# Fitting an antibody to an acidic patch on a (2Fe-2S)-binding protein

This site on the (2Fe-2S)-binding protein from Rhodococcus oxybenzonivorans mixes many carboxylates with a tryptophan and several aliphatic side chains. A binder has to cover the greasy parts without stripping water from the acids and leaving them unpaired. Our binder is an antibody Fv, numbered sequentially along each chain. All structures and outcomes here are computed, and none is measured.

Target sequence: MSHVEDGWADALELGELWEGDIIDVELHGEQILLVHHVGGEILAFQGMCPHQEVLLADGNWNDESGVLECPGHHWQFDMRTGNGLNPTGCRLYRFPVRVADEQIQVGIPSDGVRHHNRANDS

Starting antibody: VH: EVQLVQSGAEVKKPGESLKISCKGSGYSFKHSEDGWVRQMPGKGLEWMGIIHLGRGHARYSPSFQGQVTISADKSISTAYLQWSSLKASDTAMYYCARFDIYTKRFDFWGQGTLVTVSS VL: DIQMTQSPSSLSASVGDRVTITCRASQSISKYLNWYQQKPGKAPKLLIYAASKLQSGVPSRFSGSGSGTDFTLTISSLQPEDFATYYCQQYLKLPLTFGQGTKVEVK

Folding the sequences together gives this model.
């Protein structure tokens, strides 16, 4: 069960997201992409492509380079920074992440606005 | 119901290629991975690798990296394990198993495919 | 890579016996351990996940305990259908690794 405390929601246990993996989750109306990079860093980004309303988790993930290619029009993102690589000039929204007691937690904005996608609101 | 049905037993010679299959039903490809496990005659279980069925992204045990290819065809709900050149030491039972990406456990297994490689 | 070592490699037991199998990880794996049962000629079957949680449909005579590096599978009263080989398997990180197995045989 997802648990919100001071804007933090439980996403996954640490052992449920291996190094080199990506996984998408939905937390409190936000579609979120979790990345566990080679080297151990865990990051969270918007789960939908900013260009189209498609899930980034369905894209082509390269864990060695850290590049994710969106399945729509093949936009590429550096998942260490969230920056667009092809094309440049866009950036994925980044959610705060922490690990507490082997629980990966994501900071959920309380501003009443969905951040999982930057193209359109529904 | 979840079912994993593997292709039939194979008898091959060293140097031949082989592709065995695992057809799944009753589960979501988007949220599942299929793993491959080898069991040599009289021996224990060895994890070979795993493939995310929706993305087609495979990860391998270091012992099997470069030795086999794991692939999937989501249009027919099928995962594959492939050798370009079999060795006698590839003689074993090969299981596919459904791996839930959230719970990280092999909760459904295929019946196994026996591969025998001898000259 | 995390090595998993089971003990004993085999044991003999009678119906009704309490059976204990141990599994040791080469480094801490917290609770991220599964137990499987395999009967001759059959695919493995998941019994226990997260070290201690019973998979749906598995009889309550099976239990798991442990955390960190040392884990135990217990069968409280062995039944005829429980003669099999048992494997532990860590899932904290890749590569996934199994113990070598423990064969439980009729005494």

Each candidate is built on, and compared with, the best design so far, called the baseline.

## Around target Trp18 and Asp21

The first candidate, heavy-chain Glu33Tyr + light-chain Tyr91His + light-chain Lys93Leu, outperforms the starting design in silico and becomes the baseline. Glu33, in CDR-H1, puts a negative charge near target Asp21. Tyrosine hydrogen-bonds to that acid instead and packs against target Trp18, which heavy-chain Ile50 now also touches. Light-chain His91 keeps the backbone hydrogen bond to Trp18, and Leu93 has no lasting contact. Relief of repulsion is a plausible explanation, though no substitution is tested alone.

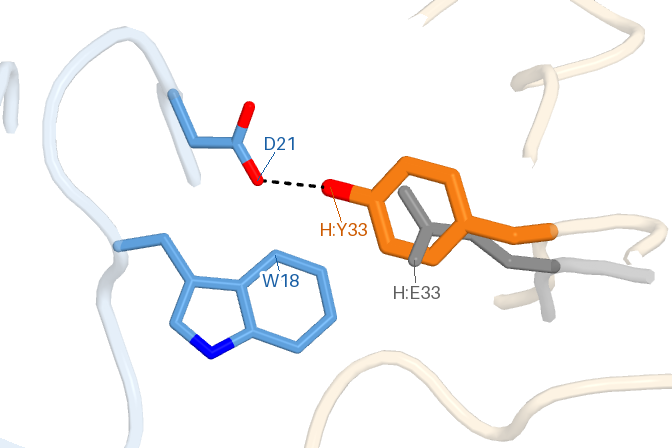
Heavy-chain Glu33Tyr beside target Trp18 and Asp21, with the old side chain gray, the new one orange and target residues blue. Dashes in these pictures mark polar contacts in a single prediction; the text follows the consensus of the predictions, so the two can differ.

## CDR-H2 and its neighbours

Heavy-chain Arg55Glu + light-chain His91Ser scores far below the baseline. Arg55, in CDR-H2, hydrogen-bonds to the backbones of target Ile22 and Ala57. Glutamate cannot donate such bonds and brings negative charge to an acidic surface. That is a likely cost, but the candidate has no reliable pose to inspect, and the serine may contribute.

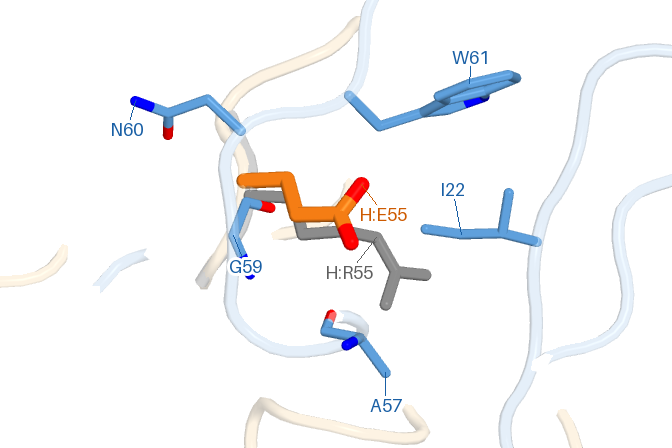
Heavy-chain Arg55Glu, laid onto the earlier pose, near target Ile22, Ala57 and Trp61.

Heavy-chain Arg59Asn + Tyr102Val underperforms in silico by a wide margin. In the baseline, Arg59 forms a salt bridge with target Asp21 and bonds to the Glu19 backbone, while Tyr102 in CDR-H3 covers target Ile23 and hydrogen-bonds to Asp24. Both replacements are shorter and give up a charge or hydroxyl. Where they would sit is uncertain, since no convincing complex emerges.

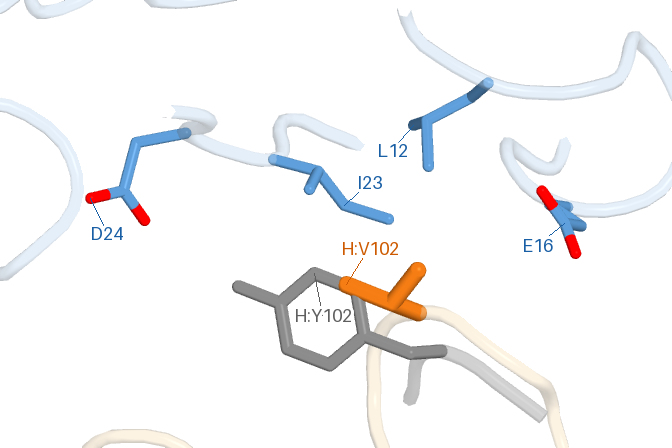
Heavy-chain Tyr102Val with target Leu12, Ile23 and Asp24.

With heavy-chain Arg55Tyr + light-chain Leu92Tyr + light-chain Leu93Thr, the design scores below the baseline. Tyr55 bonds to target Asp21 and lies against Ile22, Asn60 and Trp61, but loses arginine's backbone bonds and charge. The light-chain positions only graze the target at most, before and after. The new ring contacts apparently do not repay the loss.

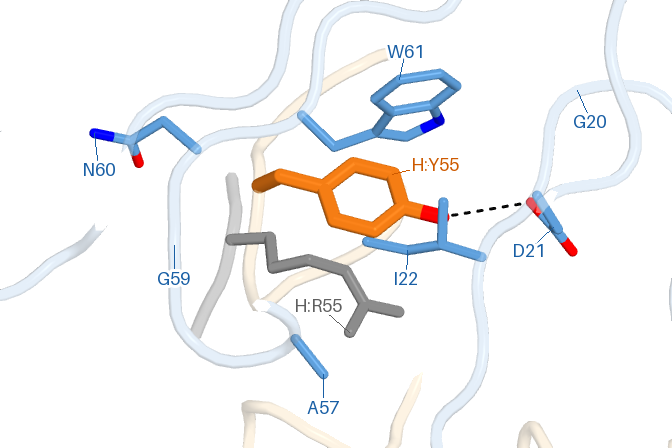
Heavy-chain Arg55Tyr among target Asp21, Ile22, Asn60 and Trp61.

The heavy-chain combination Arg55Met + Ile101Tyr + Tyr102Met underperforms in silico. Both methionines keep nonpolar contacts, Met55 with target Ile22 and Met102 with Leu12 and Ile23, but neither retains its predecessor's hydrogen bonds. Tyr101 extends beyond Ile23 to bond with target Trp18 and Asp21, while heavy-chain Tyr33 loses its own bond to Asp21. The lost polar contacts may outweigh the added packing.

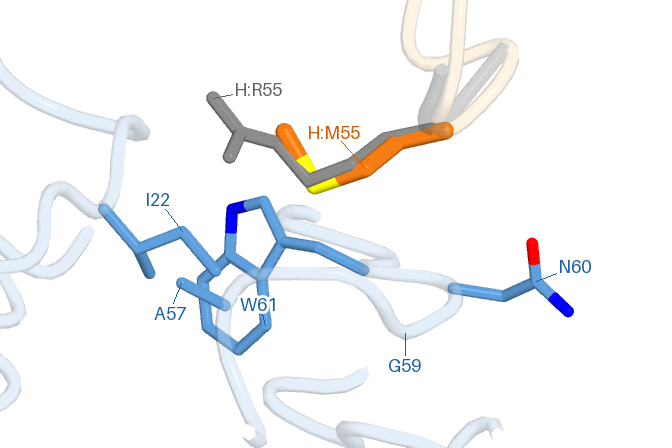
Heavy-chain Arg55Met near target Ile22, Ala57 and Trp61.

## CDR-H1 and the target's aspartates

Heavy-chain Lys30Arg + Phe99Leu scores above the baseline and is carried forward. Lys30 pairs with target Asp58, whereas arginine's broad guanidinium also reaches Asp24, which may account for the gain. Leu99 stays against target Trp18, as phenylalanine does. Nearby contacts rearrange: heavy-chain Arg55 takes over the Asp21 salt bridge from Arg59, and heavy-chain Tyr102 picks up target Leu12 while losing its bond to the Asp24 side chain.

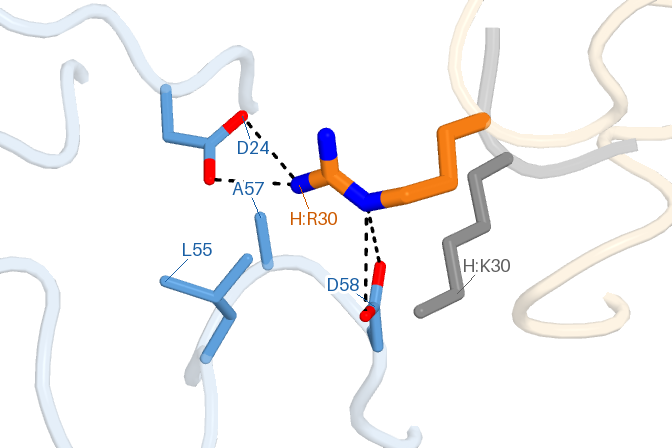
Heavy-chain Lys30Arg with target Asp24 and Asp58.

Next, heavy-chain Tyr33Leu + light-chain His91Tyr underperforms the new baseline in silico. Leucine still meets target Trp18 but has no hydroxyl for Asp21, and heavy-chain Leu99 loses contact with Trp18. Position 91 keeps its backbone bond, so the visible losses lie mainly in the heavy chain.

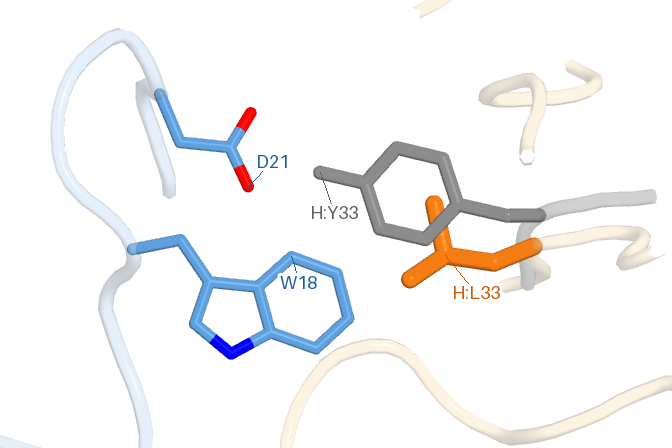
Heavy-chain Tyr33Leu beside target Trp18 and Asp21.

Heavy-chain Arg30Lys + Arg55Tyr + Lys104Tyr scores far below the baseline. Lys30 holds target Asp58 but not Asp24. Tyr55 trades the Asp21 salt bridge and Ile22 backbone bond for neutral bonds to Asp21 and Gly20. Tyr104, in CDR-H3, gives up lysine's bond to the target Glu16 backbone and bonds to Trp18 and Asp21. Contacts remain plentiful, which suggests that the lost positive charge matters.

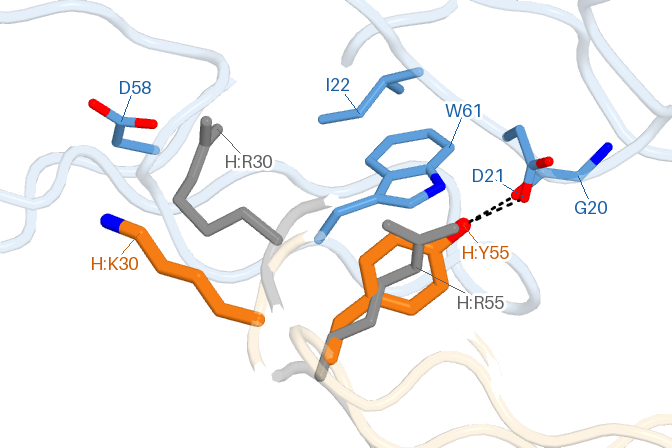
Heavy-chain Arg55Tyr and Arg30Lys, with the old binder laid onto the new pose, near target Gly20, Asp21, Asp58 and Trp61.

The pair heavy-chain Tyr33Ile + light-chain His91Tyr also scores below the baseline. Isoleucine only brushes target Trp18 and cannot bond to Asp21, while Tyr91 preserves the backbone bond. Both aliphatic replacements at position 33 so far come with His91Tyr, so a preference for histidine at 91 could explain part of either result.

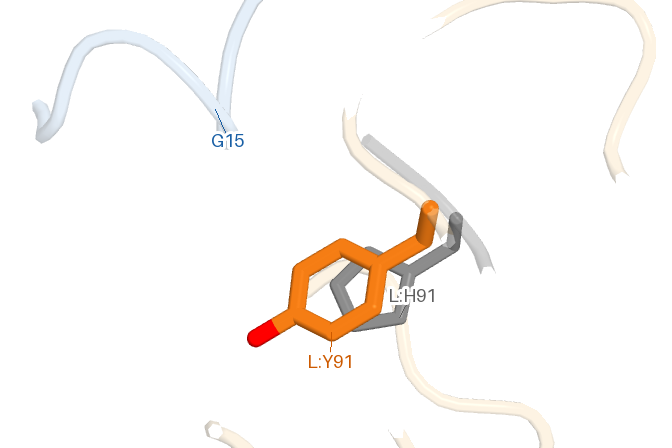
Light-chain His91Tyr next to target Gly15.

## CDR-H3 and the light-chain loops

Heavy-chain Ile101Tyr + light-chain Tyr32Phe outperforms the baseline in silico and replaces it. Ile101 makes only glancing contact, but Tyr101 rests on target Ile23 and hydrogen-bonds to both the backbone and side chain of Asp24. Phe32, in CDR-L1, exchanges a hydrogen bond to target Glu13 for packing against it and stays on Gly15. Light-chain His91 and Leu92 gain contacts with target Gly15 and Leu14, respectively.

Either substitution could drive the gain. Tyr101 faced Asp21 in the earlier methionine-containing candidate, so its role seems to depend on its neighbours.

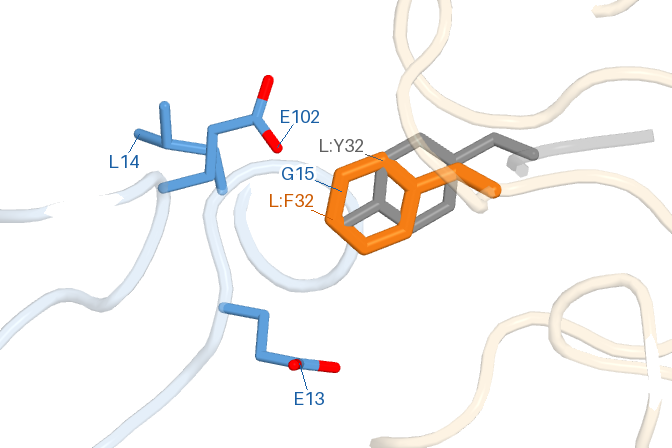
Light-chain Tyr32Phe with target Glu13, Leu14 and Gly15.

Heavy-chain Tyr102Phe + light-chain Leu94Glu falls far below this baseline in score. The first substitution removes a hydroxyl from a residue that bonds to the target Asp24 backbone. The second puts a carboxylate where leucine covers target Trp18. Both look costly, but the modelled complex is too uncertain to show what happens.

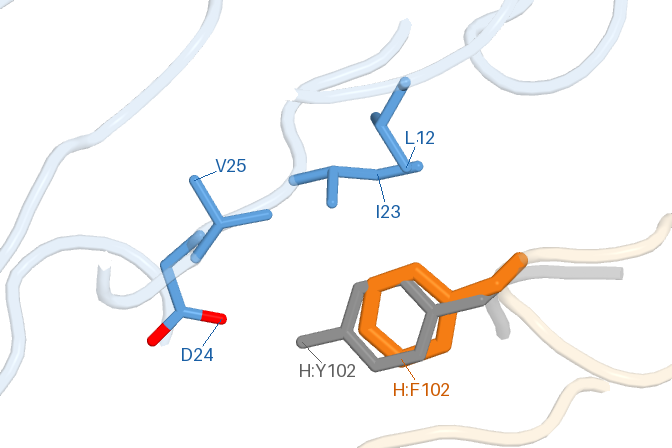
Heavy-chain Tyr102Phe near target Leu12, Ile23 and Asp24.

Heavy-chain Ile50Asn + heavy-chain Tyr101Phe + light-chain Ser30Asp underperforms heavily in silico. Asn50 loses most of isoleucine's contact with target Trp18, and heavy-chain Tyr33 loses its packing there too. Phe101 stays on target Ile23 without the bonds to Asp24. Asp30 replaces a hydrogen bond to target Glu102 with contact between like charges. All three could contribute.

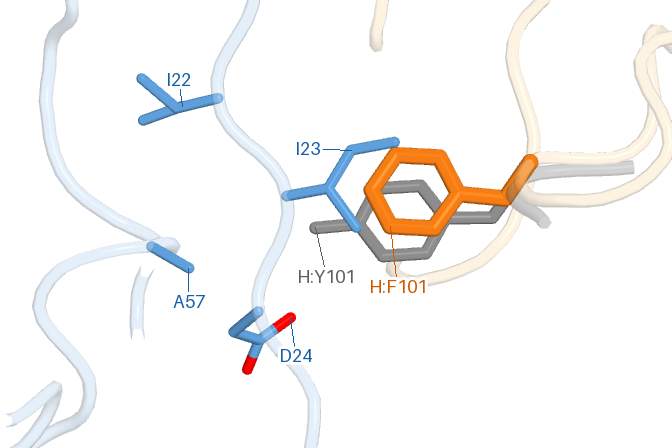
Heavy-chain Tyr101Phe beside target Ile23 and Asp24.

## Across the heavy-chain loops

Heavy-chain Arg30Thr + Tyr33Leu scores below the baseline. Neither new residue holds a stable contact, so Arg30's salt bridges to target Asp24 and Asp58 disappear along with Tyr33's contacts to Trp18 and Asp21. Heavy-chain Arg59 takes the Asp21 salt bridge back from Arg55. Short, neutral side chains seem unable to span this gap, at least together.

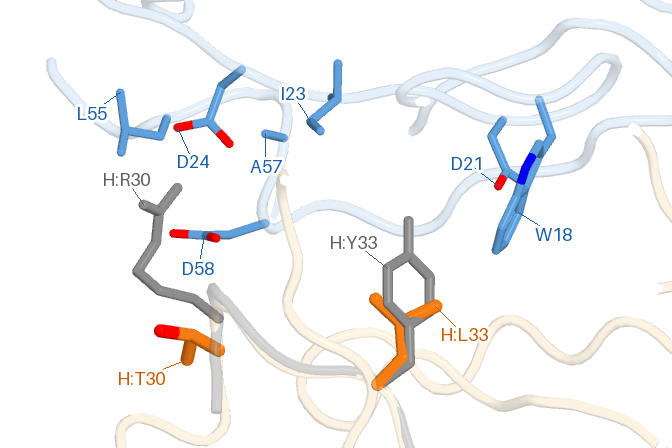
Heavy-chain Arg30Thr and Tyr33Leu with target Trp18, Asp21, Asp24 and Asp58.

For heavy-chain Lys104Gly + light-chain Leu92Met, the score is far below the baseline's. Glycine gives up lysine's packing on target Glu16 and Trp18 and its bond to the Glu16 backbone. Met92 loses leucine's seat on target Leu14. Heavy-chain Tyr101 also lets go of Asp24, hinting that the loss spreads through CDR-H3.

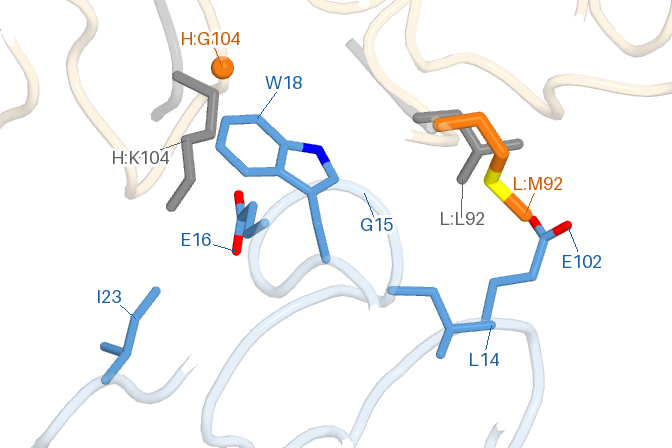
Heavy-chain Lys104Gly and light-chain Leu92Met near target Leu14, Glu16 and Trp18.

Heavy-chain His57Tyr + Tyr102Phe underperforms sharply in silico. Tyr57 reproduces histidine's contacts with target Trp61 and Asp63. Phe102 still covers target Leu12 and Ile23 but lacks the Asp24 backbone bond. Elsewhere, heavy-chain Tyr33 slips off Trp18 and light-chain Leu92 off Leu14. The hydroxyl is a suspect, although these modest changes do not fully explain so large a drop.

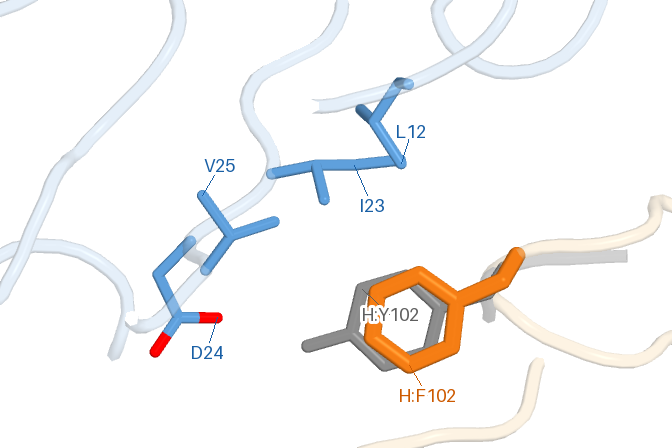
Heavy-chain Tyr102Phe among target Leu12, Ile23, Asp24 and Val25.

Heavy-chain Tyr33Arg + Arg55Asn scores far below the baseline. Arg33 forms a salt bridge with target Asp21 but gives up Trp18. Asn55 merely skims the target, losing arginine's salt bridge and its backbone bonds to Ile22 and Ala57. The antibody's net charge is unchanged, so placement appears to matter as well as charge.

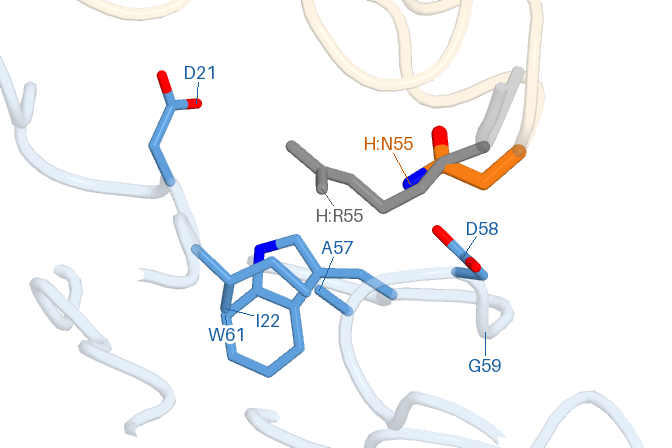
Heavy-chain Arg55Asn near target Asp21, Ile22, Ala57 and Asp58.

## The resulting interface

The best design carries heavy-chain Lys30Arg + Glu33Tyr + Phe99Leu + Ile101Tyr and light-chain Tyr32Phe + Tyr91His + Lys93Leu. It far outperforms the start in silico, with a confidently predicted interface.

Final sequence: VH: EVQLVQSGAEVKKPGESLKISCKGSGYSFRHSYDGWVRQMPGKGLEWMGIIHLGRGHARYSPSFQGQVTISADKSISTAYLQWSSLKASDTAMYYCARLDYYTKRFDFWGQGTLVTVSS VL: DIQMTQSPSSLSASVGDRVTITCRASQSISKFLNWYQQKPGKAPKLLIYAASKLQSGVPSRFSGSGSGTDFTLTISSLQPEDFATYYCQQHLLLPLTFGQGTKVEVK

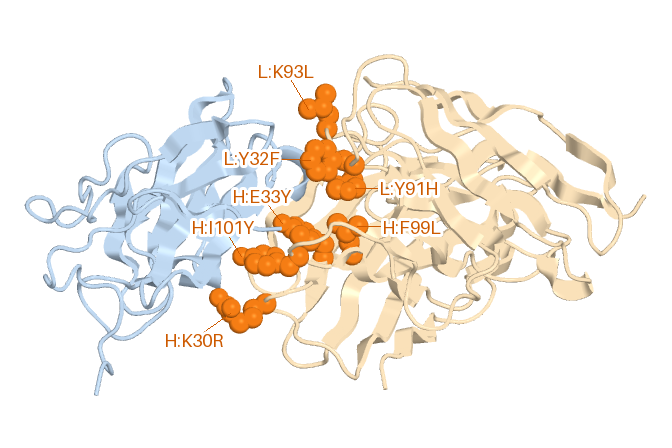
The whole final complex, with the target pale blue, the binder pale orange and side chains that differ from the start as orange spheres.

Because every candidate combines substitutions, individual preferences are inferences. The predictions favor a largely nonpolar pocket for target Trp18, formed by heavy-chain Tyr33, Ile50 and Leu99 and light-chain Leu94 and Leu96. Around it they favor long, positive heavy-chain residues: Arg30 for target Asp24 and Asp58, Arg55 for Asp21 and nearby backbone, Arg59 for the Glu19 and Gly20 backbones, and Lys104 for Glu16.

Tyrosine suits heavy-chain positions 33, 101 and 102, where the ring covers target Trp18 or Ile23 and the hydroxyl can reach Asp21 or Asp24. Light-chain Phe32, His91 and Leu92 cover target Glu13 to Gly15, with light-chain Ser30 and Lys31 pairing with target Glu102 and Glu13.

The predictions argue against placing acids near the target's carboxylates or tryptophan, shortening the basic side chains, and removing those heavy-chain hydroxyls. They especially favor keeping heavy-chain Arg55, since every candidate that replaces it scores below its baseline.